# Shaping a minibinder against a Micromonospora carrier domain

A lone tyrosine stands on a helix of the target, a carrier domain-containing protein from Micromonospora, with acidic side chains around it and small hydrophobic ones nearby. An 85-residue helical minibinder faces this surface. All structures and binding outcomes here are computed, and none is measured.

Target sequence: MIITFDEISARIRKAARRRGGDLVLTADSDLSELGLSSLEIADLVYGLEDSLDIVLDPAQAANVRTVGDLVALANAAAEQRA

Starting binder: SEEEEEAEEEEMSPRQFEIFMERRRQIRKASREGDPEEGRKIFEELFGFFPSLAIKKRIVEIIAERFPELAEEADEEYREAAKKQ

The predicted pose of the binder on its target:
Amino acid sequence: MIITFDEISARIRKAARRRGGDLVLTADSDLSELGLSSLEIADLVYGLEDSLDIVLDPAQAANVRTVGDLVALANAAAEQRA
Amino acid sequence: SEEEEEAEEEEMSPRQFEIFMERRRQIRKASREGDPEEGRKIFEELFGFFPSLAIKKRIVEIIAERFPELAEEADEEYREAAKKQ
Repeated sequence: MIITFDEISARIRKAARRRGGDLVLTADSDLSELGLSSLEIADLVYGLEDSLDIVLDPAQAANVRTVGDLVALANAAAEQRA
Repeated sequence: SEEEEEAEEEEMSPRQFEIFMERRRQIRKASREGDPEEGRKIFEELFGFFPSLAIKKRIVEIIAERFPELAEEADEEYREAAKKQ
């Protein structure tokens, strides 16, 4: 299973609706600089885990900085399911 | 500003983040097992651990989604906590 940048970006925009939904995202976009609180990031991570049936290590998830980091972490978790 | 204040109330340390995620997963597990008493126990632990009203409100929403039968008492706990602040 491959989790795309576009899928992660859509979820980030949904999580950041408090700041509006018109975010320009790249793999280097810093989640905290986008205005996402750690509570919003936790909701994002939980939603990814629940909908994609993967387990993200909470310590690794807490240290994610960029959109690209999250994409990589999610795909690594998806491969470990096997 | 209101955005800065809201963001600060929704901030968790890495350790708090880990606890939030682990207990949220445990609530989901208790829901799938049909165990509202375990859900209540986890809710009380999680609710008491976070002093922020914004995070407490999210915890109430989380428990209510998985255990609708606990929604009223969880909301009452939130209202009591809000009175103290």

Binder helix 2 lies across the site, meeting target Ala42, Tyr46 and Pro58. Helix 1 and the following loop run beside target Ser37 to Leu39, while helix 4 reaches target Asp43 and Asp50. Every swap is in the binder, and each mutant is compared with the template, the best design so far.

## Ala7→Asp and Ala54→Asp

What happens when two alanines become aspartates? The mutant performs on a par with the template in silico and is set aside. Binder position 7 goes from grazing target Ser37 to having no lasting contact, and position 54 only brushes target Leu39 either way. Both charges probably sit too far out to matter.

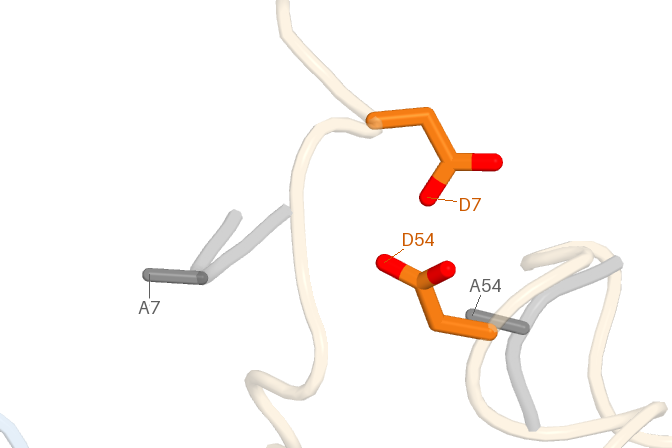
Ala54→Asp and Ala7→Asp, with old side chains gray and new ones orange; target residues, blue in these close-ups, are too distant to appear here. Only one of the repeated predictions is pictured each time, with dashes for its possible hydrogen bonds; only those that persist from model to model count as bonds in the text.

## Glu10→Leu and Arg58→Gln

Can leucine and glutamine stand in for these charged residues? This mutant underperforms in silico, so the template stays. Leu10 keeps the backbone hydrogen bond to target Leu39 but loses the salt bridge to target Arg18 and the hydrogen bonds to Ser37 and Ser38. On helix 4, Gln58 offers target Asp43 a neutral hydrogen bond where there was a salt bridge. Either swap could be responsible.

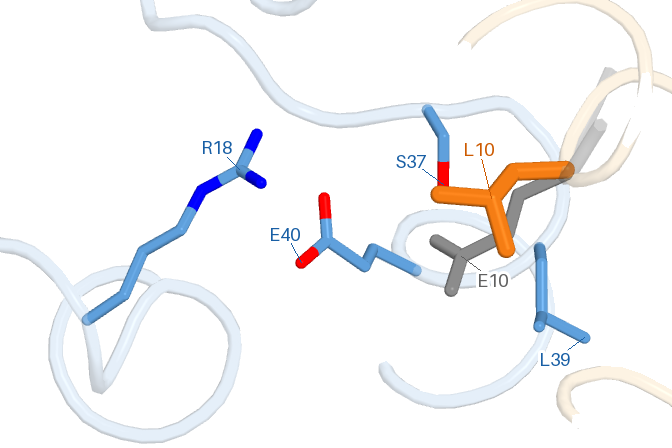
Glu10→Leu beside target Arg18, Ser37, Leu39 and Glu40.

## Arg24→Tyr and Arg28→Met

How does helix 2 fare with tyrosine and methionine replacing two arginines? It underperforms in silico, and both swaps are dropped. The new side chains still lie against target Tyr46, but Tyr24 only hydrogen-bonds to target Asp43, and Met28 cannot form the salt bridge to Asp50. Binder Arg66 also loses its hydrogen bond to Tyr46. Removing this much positive charge may suit the acidic surface poorly.

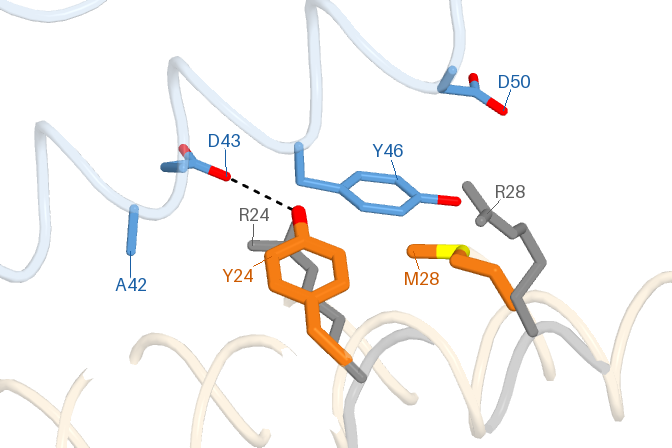
Arg24→Tyr and Arg28→Met with target Ala42, Asp43, Tyr46 and Asp50.

## Glu10→Ser, Glu18→Ile, Met21→Val and Arg25→Gln

What do these four swaps do together? The mutant outperforms the template in silico and replaces it. Ser10 keeps the backbone bonds to target Ser38 and Leu39, giving up the Arg18 salt bridge but also escaping the like charge of target Glu40. Binder Ile18 extends a hydrophobic contact from target Pro58 and Ala59 to Ala62.

The shorter Val21 leaves target Ala42, Val45 and Tyr46 for Pro58. Gln25 trades a salt bridge with target Glu49 for a hydrogen bond and still bonds to the Leu56 backbone, while binder Arg28 gains a salt bridge to target Asp53. A closer hydrophobic fit is plausible, though no single swap can be credited.

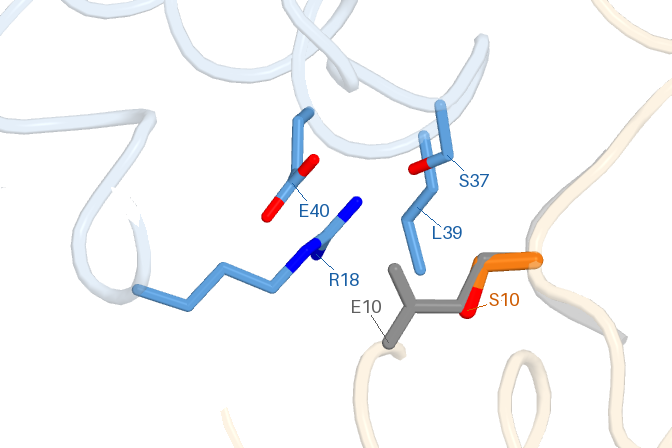
Glu10→Ser near target Arg18, Ser37, Leu39 and Glu40.

## Phe17→Thr and Arg66→Tyr

And if one ring is removed while another is added? The mutant underperforms by a wide margin in silico and is discarded. Binder Phe17 spans target Ser38, Ile41, Ala42, Ala61 and Ala62, whereas threonine reaches only Ala62, presumably leaving a hydrophobic patch uncovered. Tyr66 rests against target Tyr46 and hydrogen-bonds to Asp50, but lacks arginine's charge.

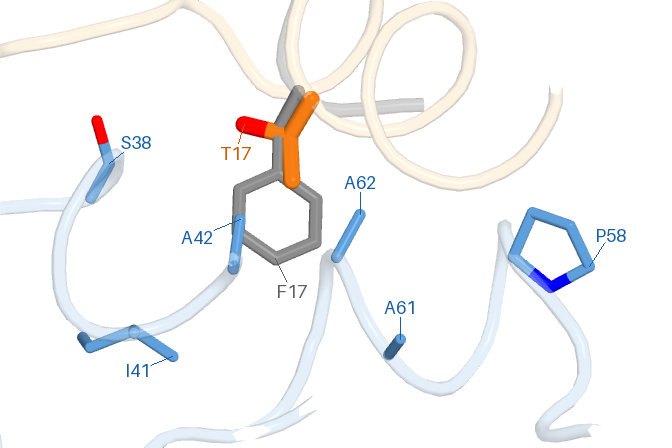
Phe17→Thr among target Ser38, Ile41, Ala42, Pro58, Ala61 and Ala62.

## Ala7→Phe and Glu11→Gln

What comes of a phenylalanine in helix 1 and an amide in the loop? The pair outperforms in silico, giving a new template. Phe7 settles against target Ser37, where alanine has no stable contact. Gln11 keeps glutamate's contact with Ser37 and its bond to the Ser38 backbone, although binder Ser10 loses its own bond to Ser38. Added surface may help, as may less negative charge facing an acidic target.

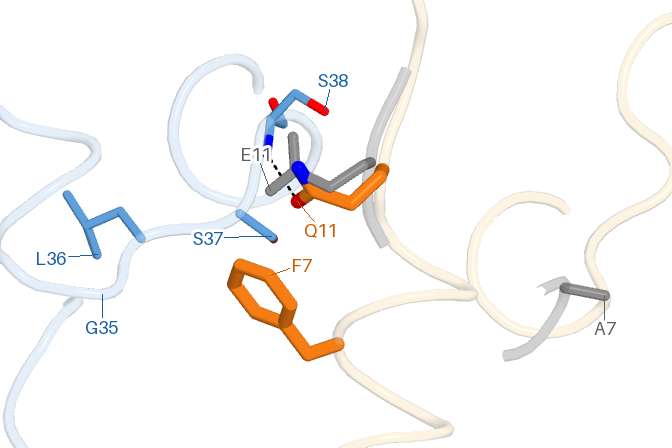
Glu11→Gln and Ala7→Phe alongside target Gly35, Leu36, Ser37 and Ser38.

## Val21→Trp and Arg66→Lys

How do tryptophan at 21 and lysine at 66 compare? They heavily underperform the template in silico, and neither is kept. Trp21 adds target Val45, Glu49 and Leu56 to the Pro58 contact, but binder Gln25 loses its bond to the Leu56 backbone, which suggests crowding. Lys66 stays positive yet hardly reaches target Tyr46 or Asp50, both held by the longer arginine. Touching more residues need not mean fitting better.

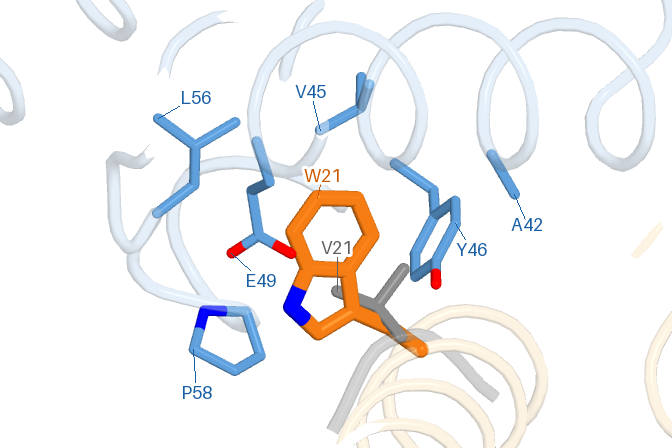
Val21→Trp with target Ala42, Val45, Tyr46, Glu49, Leu56 and Pro58.

## Ala54→Val and Glu65→Asp

Do two conservative swaps in helix 4 register? They do: the mutant outperforms in silico and becomes the template. Val54, like alanine, merely skims target Leu39. Glu65 hydrogen-bonds to target Tyr46 but sits near the negative Asp50, and the shorter aspartate withdraws from both. Relief of that repulsion may be worth more than the lost bond.

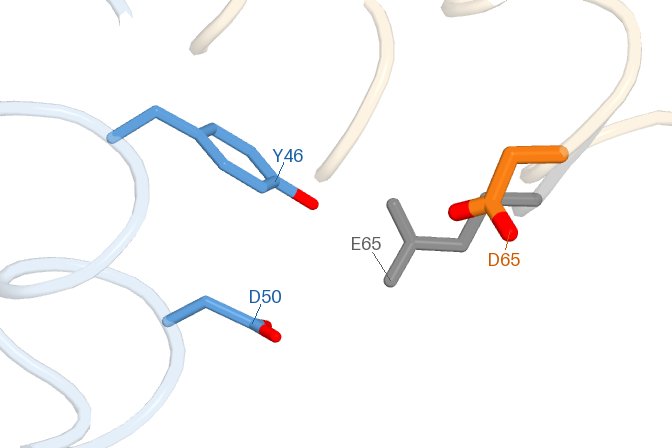
Glu65→Asp opposite target Tyr46 and Asp50.

## Phe7→Tyr and Arg24→Ile

What follows from a hydroxyl at 7 and a branched hydrocarbon at 24? This mutant outperforms in silico, and both swaps carry forward. Tyr7 leans on target Ser37 as phenylalanine does. Ile24 gives up the salt bridge to target Asp43 but stays against Tyr46. Binder Val21 now reaches target Ala42, and binder Arg28 gains contact with Glu49 while losing Asp53. Helix 2 may sit more snugly, and the salt bridge from position 24 appears dispensable.

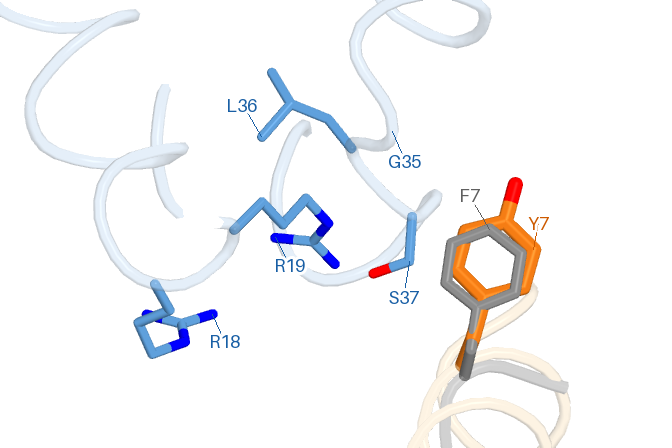
Phe7→Tyr near target Arg18, Arg19, Gly35, Leu36 and Ser37.

## Ser10→Met and Val54→Tyr

Does extra bulk at these positions count? In silico the mutant roughly matches the template, which is retained. Met10 makes the same backbone bond and contact with target Leu39 as serine, and Tyr54 remains at the fringe of that leucine. A bond between backbones does not require a particular side chain, which may explain the tolerance at 10.

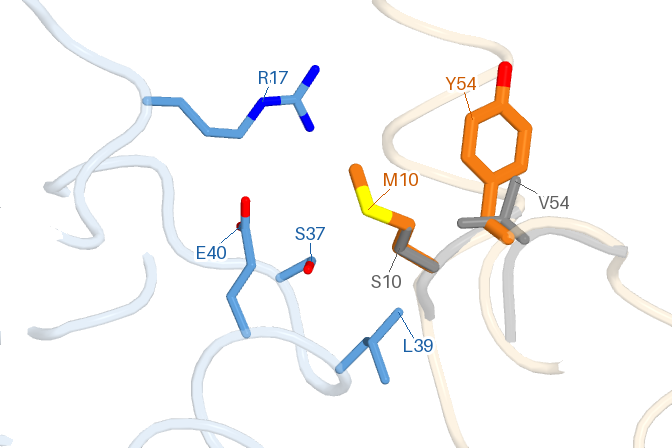
Ser10→Met and Val54→Tyr with target Arg17, Ser37, Leu39 and Glu40.

## Ile18→Val, Phe20→Met, Val54→Phe and Ile62→Leu

Are these hydrophobic residues interchangeable? The mutant underperforms sharply in silico and goes no further. Binder Val18 keeps target Pro58 but loses Ala59 and Ala62, and Met20 scarcely meets target Leu39 and Ala42, which phenylalanine covers. Binder Phe54 stays peripheral, and binder Leu62 still touches target Tyr46. Thinner coverage from 18 and 20 is the likeliest cause.

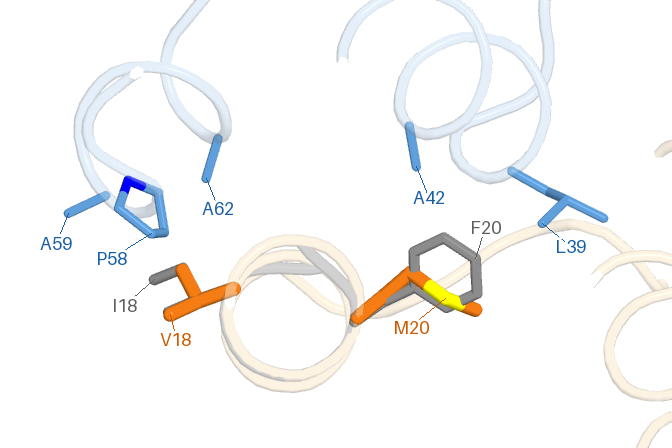
Ile18→Val and Phe20→Met facing target Leu39, Ala42, Pro58, Ala59 and Ala62.

## Phe17→Ile and Ile18→Trp

What if the aromatic and branched side chains change places? The result greatly underperforms in silico, leaving the template as it is. Ile17 touches target Ser38 and Ala62 but abandons Ile41, Ala42 and Ala61. Despite its size, Trp18 meets only target Pro58. Binder Arg28 also slips off target Tyr46. Shape seems to matter here beyond hydrophobicity alone.

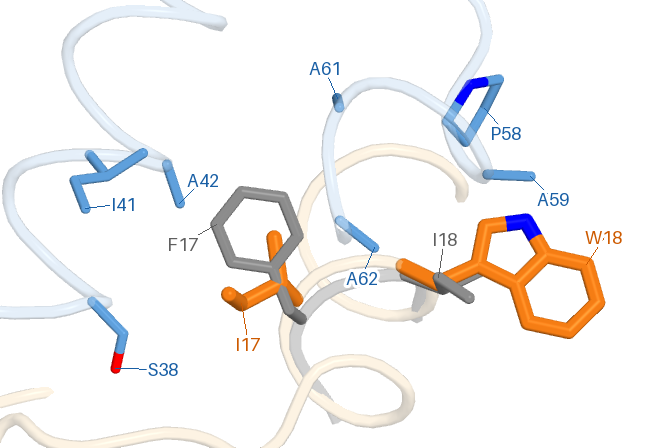
Phe17→Ile and Ile18→Trp with target Ser38, Ile41, Ala42, Pro58, Ala59, Ala61 and Ala62.

## Tyr7→Trp and Arg28→Phe

How does the binder take tryptophan at 7 and phenylalanine at 28? It underperforms severely in silico, and the swaps are rejected. The complex cannot be modelled reliably, so the new contacts are unknown. In the template, Tyr7 touches target Ser37, while Arg28 lies along target Tyr46 and forms salt bridges with Glu49 and Asp50. Phenylalanine cannot pair with those acids, a possible but unproven explanation.

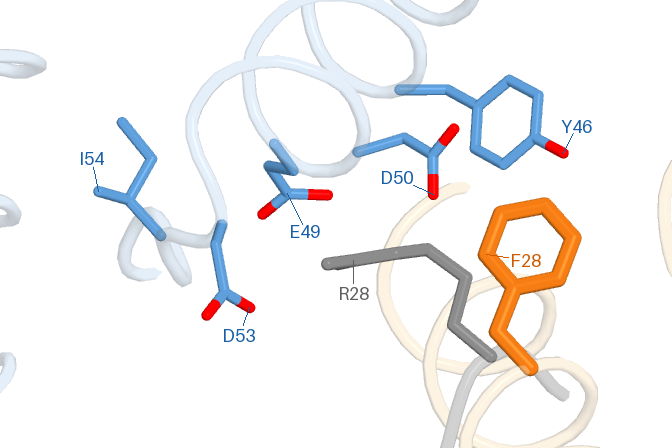
Arg28→Phe, laid onto the earlier design's pose, with target Tyr46, Glu49, Asp50, Asp53 and Ile54.

## Tyr7→Leu, Phe20→Tyr, Arg58→Gln and Ile62→Thr

Where does this set, spread over three helices, land? It underperforms the template by far in silico and is not adopted. Leu7, Tyr20 and Thr62 keep their predecessors' target partners, but binder Gln58 again reduces the target Asp43 salt bridge to a hydrogen bond. Binder Arg28 and Arg66 both lose hold of target Tyr46. Weaker charge pairing and a looser enclosure of that ring may both contribute.

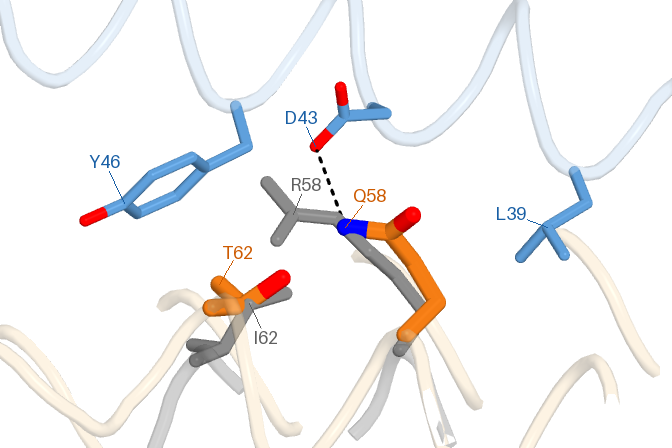
Arg58→Gln and Ile62→Thr beside target Leu39, Asp43 and Tyr46.

## Gln25→Pro and Arg58→Tyr

What do proline in helix 2 and tyrosine in helix 4 bring? In silico this mutant strongly underperforms, so the template stands. Pro25 touches target Tyr46 but forfeits the hydrogen bonds to Glu49 and the Leu56 backbone, and proline may also distort the helix. Binder Tyr58 lies against target Leu39 and Glu40, leaving Asp43 without that salt bridge.

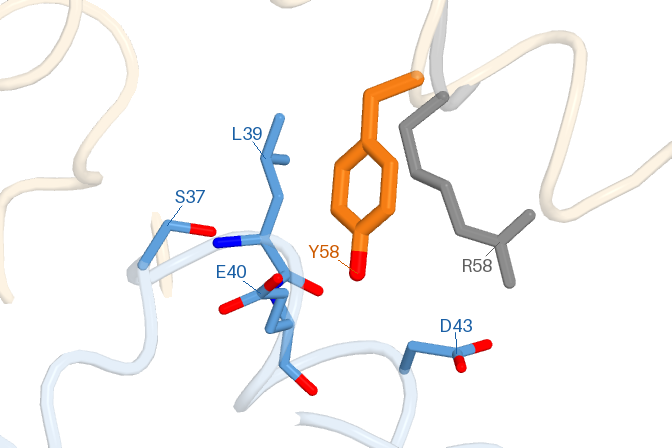
Arg58→Tyr, with the old binder laid onto the new pose, near target Ser37, Leu39, Glu40 and Asp43.

## Ser10→Gly and Arg66→Leu

How about glycine at 10 with leucine at 66? The mutant underperforms in silico and is left behind. Gly10 keeps the backbone bond to target Leu39 and adds one to Ser38, but no longer nestles against the leucine. Leu66 still touches target Tyr46, without the hydrogen bond to it or the salt bridge to Asp50. Binder Arg28 loses Asp50 too, so leaving that acid unpaired may be the cost.

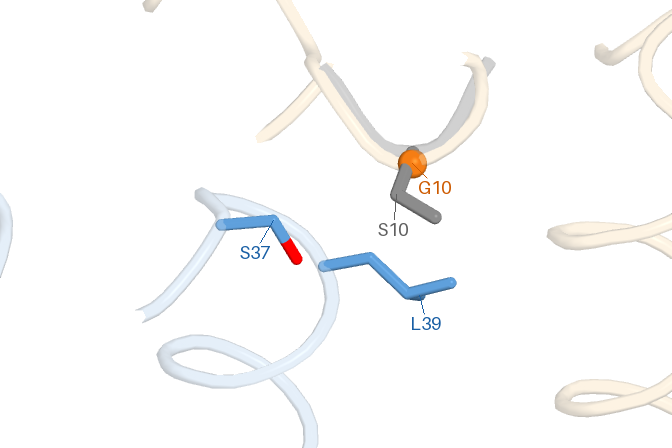
Ser10→Gly next to target Ser37 and Leu39.

## Phe17→His and Arg66→Val

Can histidine and valine fill these places? The mutant underperforms drastically in silico, and the template is unchanged. No dependable arrangement of the complex emerges, so any explanation is tentative. Histidine is more polar than the phenylalanine that covers target Ile41, Ala42, Ala61 and Ala62, and valine can supply neither the hydrogen bond to target Tyr46 nor the salt bridge to Asp50.

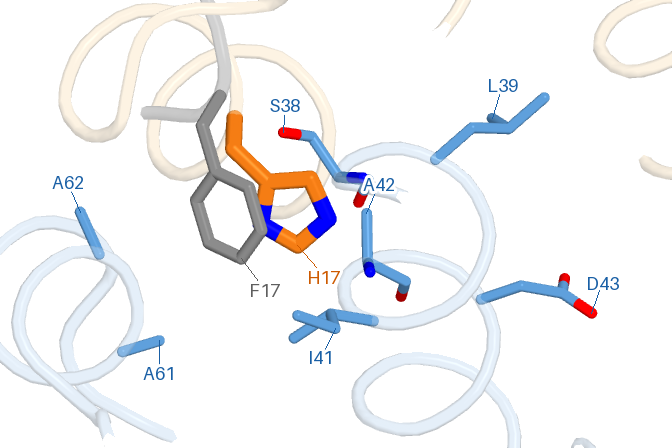
Phe17→His, laid onto the earlier design's pose, among target residues including Ile41, Ala42, Ala61 and Ala62.

## The resulting design

The best design is the template left by Phe7→Tyr and Arg24→Ile. It far outperforms the starting binder in silico, with a confidently predicted interface, and differs from it at Tyr7, Ser10, Gln11, Ile18, Val21, Ile24, Gln25, Val54 and Asp65.

Final binder: SEEEEEYEESQMSPRQFIIFVERIQQIRKASREGDPEEGRKIFEELFGFFPSLVIKKRIVEIIADRFPELAEEADEEYREAAKKQ

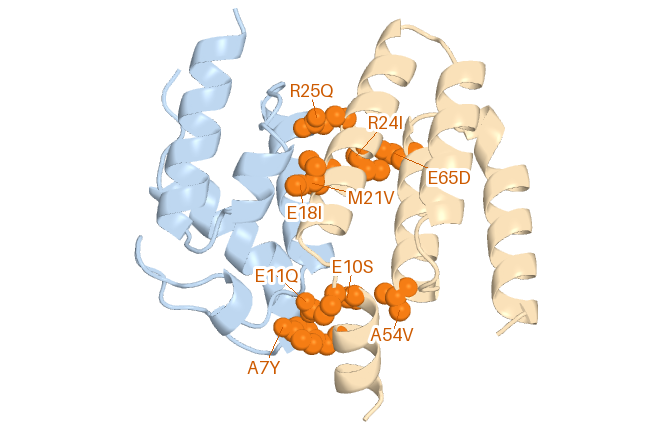
The whole final complex, with the target pale blue, the binder pale orange and side chains that differ from the start as orange spheres.

## What this target wants

The predictions favor a closely fitted hydrophobic face on binder helix 2. Phe17 covers target Ile41, Ala42, Ala61 and Ala62, and Phe20 covers Leu39 and Ala42. Binder Ile18 and a compact Val21 flank target Pro58, while binder Ile24 and Ile62 meet Tyr46.

Around this face, they favor arginine at binder positions 28, 58 and 66, pairing with target Glu49, Asp50 and Asp43, and a hydrogen-bonding Gln25 that reaches the Leu56 backbone. At the edge, the preferred design has an aromatic residue at 7 and glutamine at 11 beside target Ser37, with a backbone bond from position 10 to target Leu39. Binder position 54 appears tolerant.

The predictions argue against replacing Phe17 or those arginines, putting tryptophan at 18 or 21 or proline at 25, and extending an acid from position 65 toward target Asp50. Since every mutant combines swaps, these preferences for individual positions remain inferences.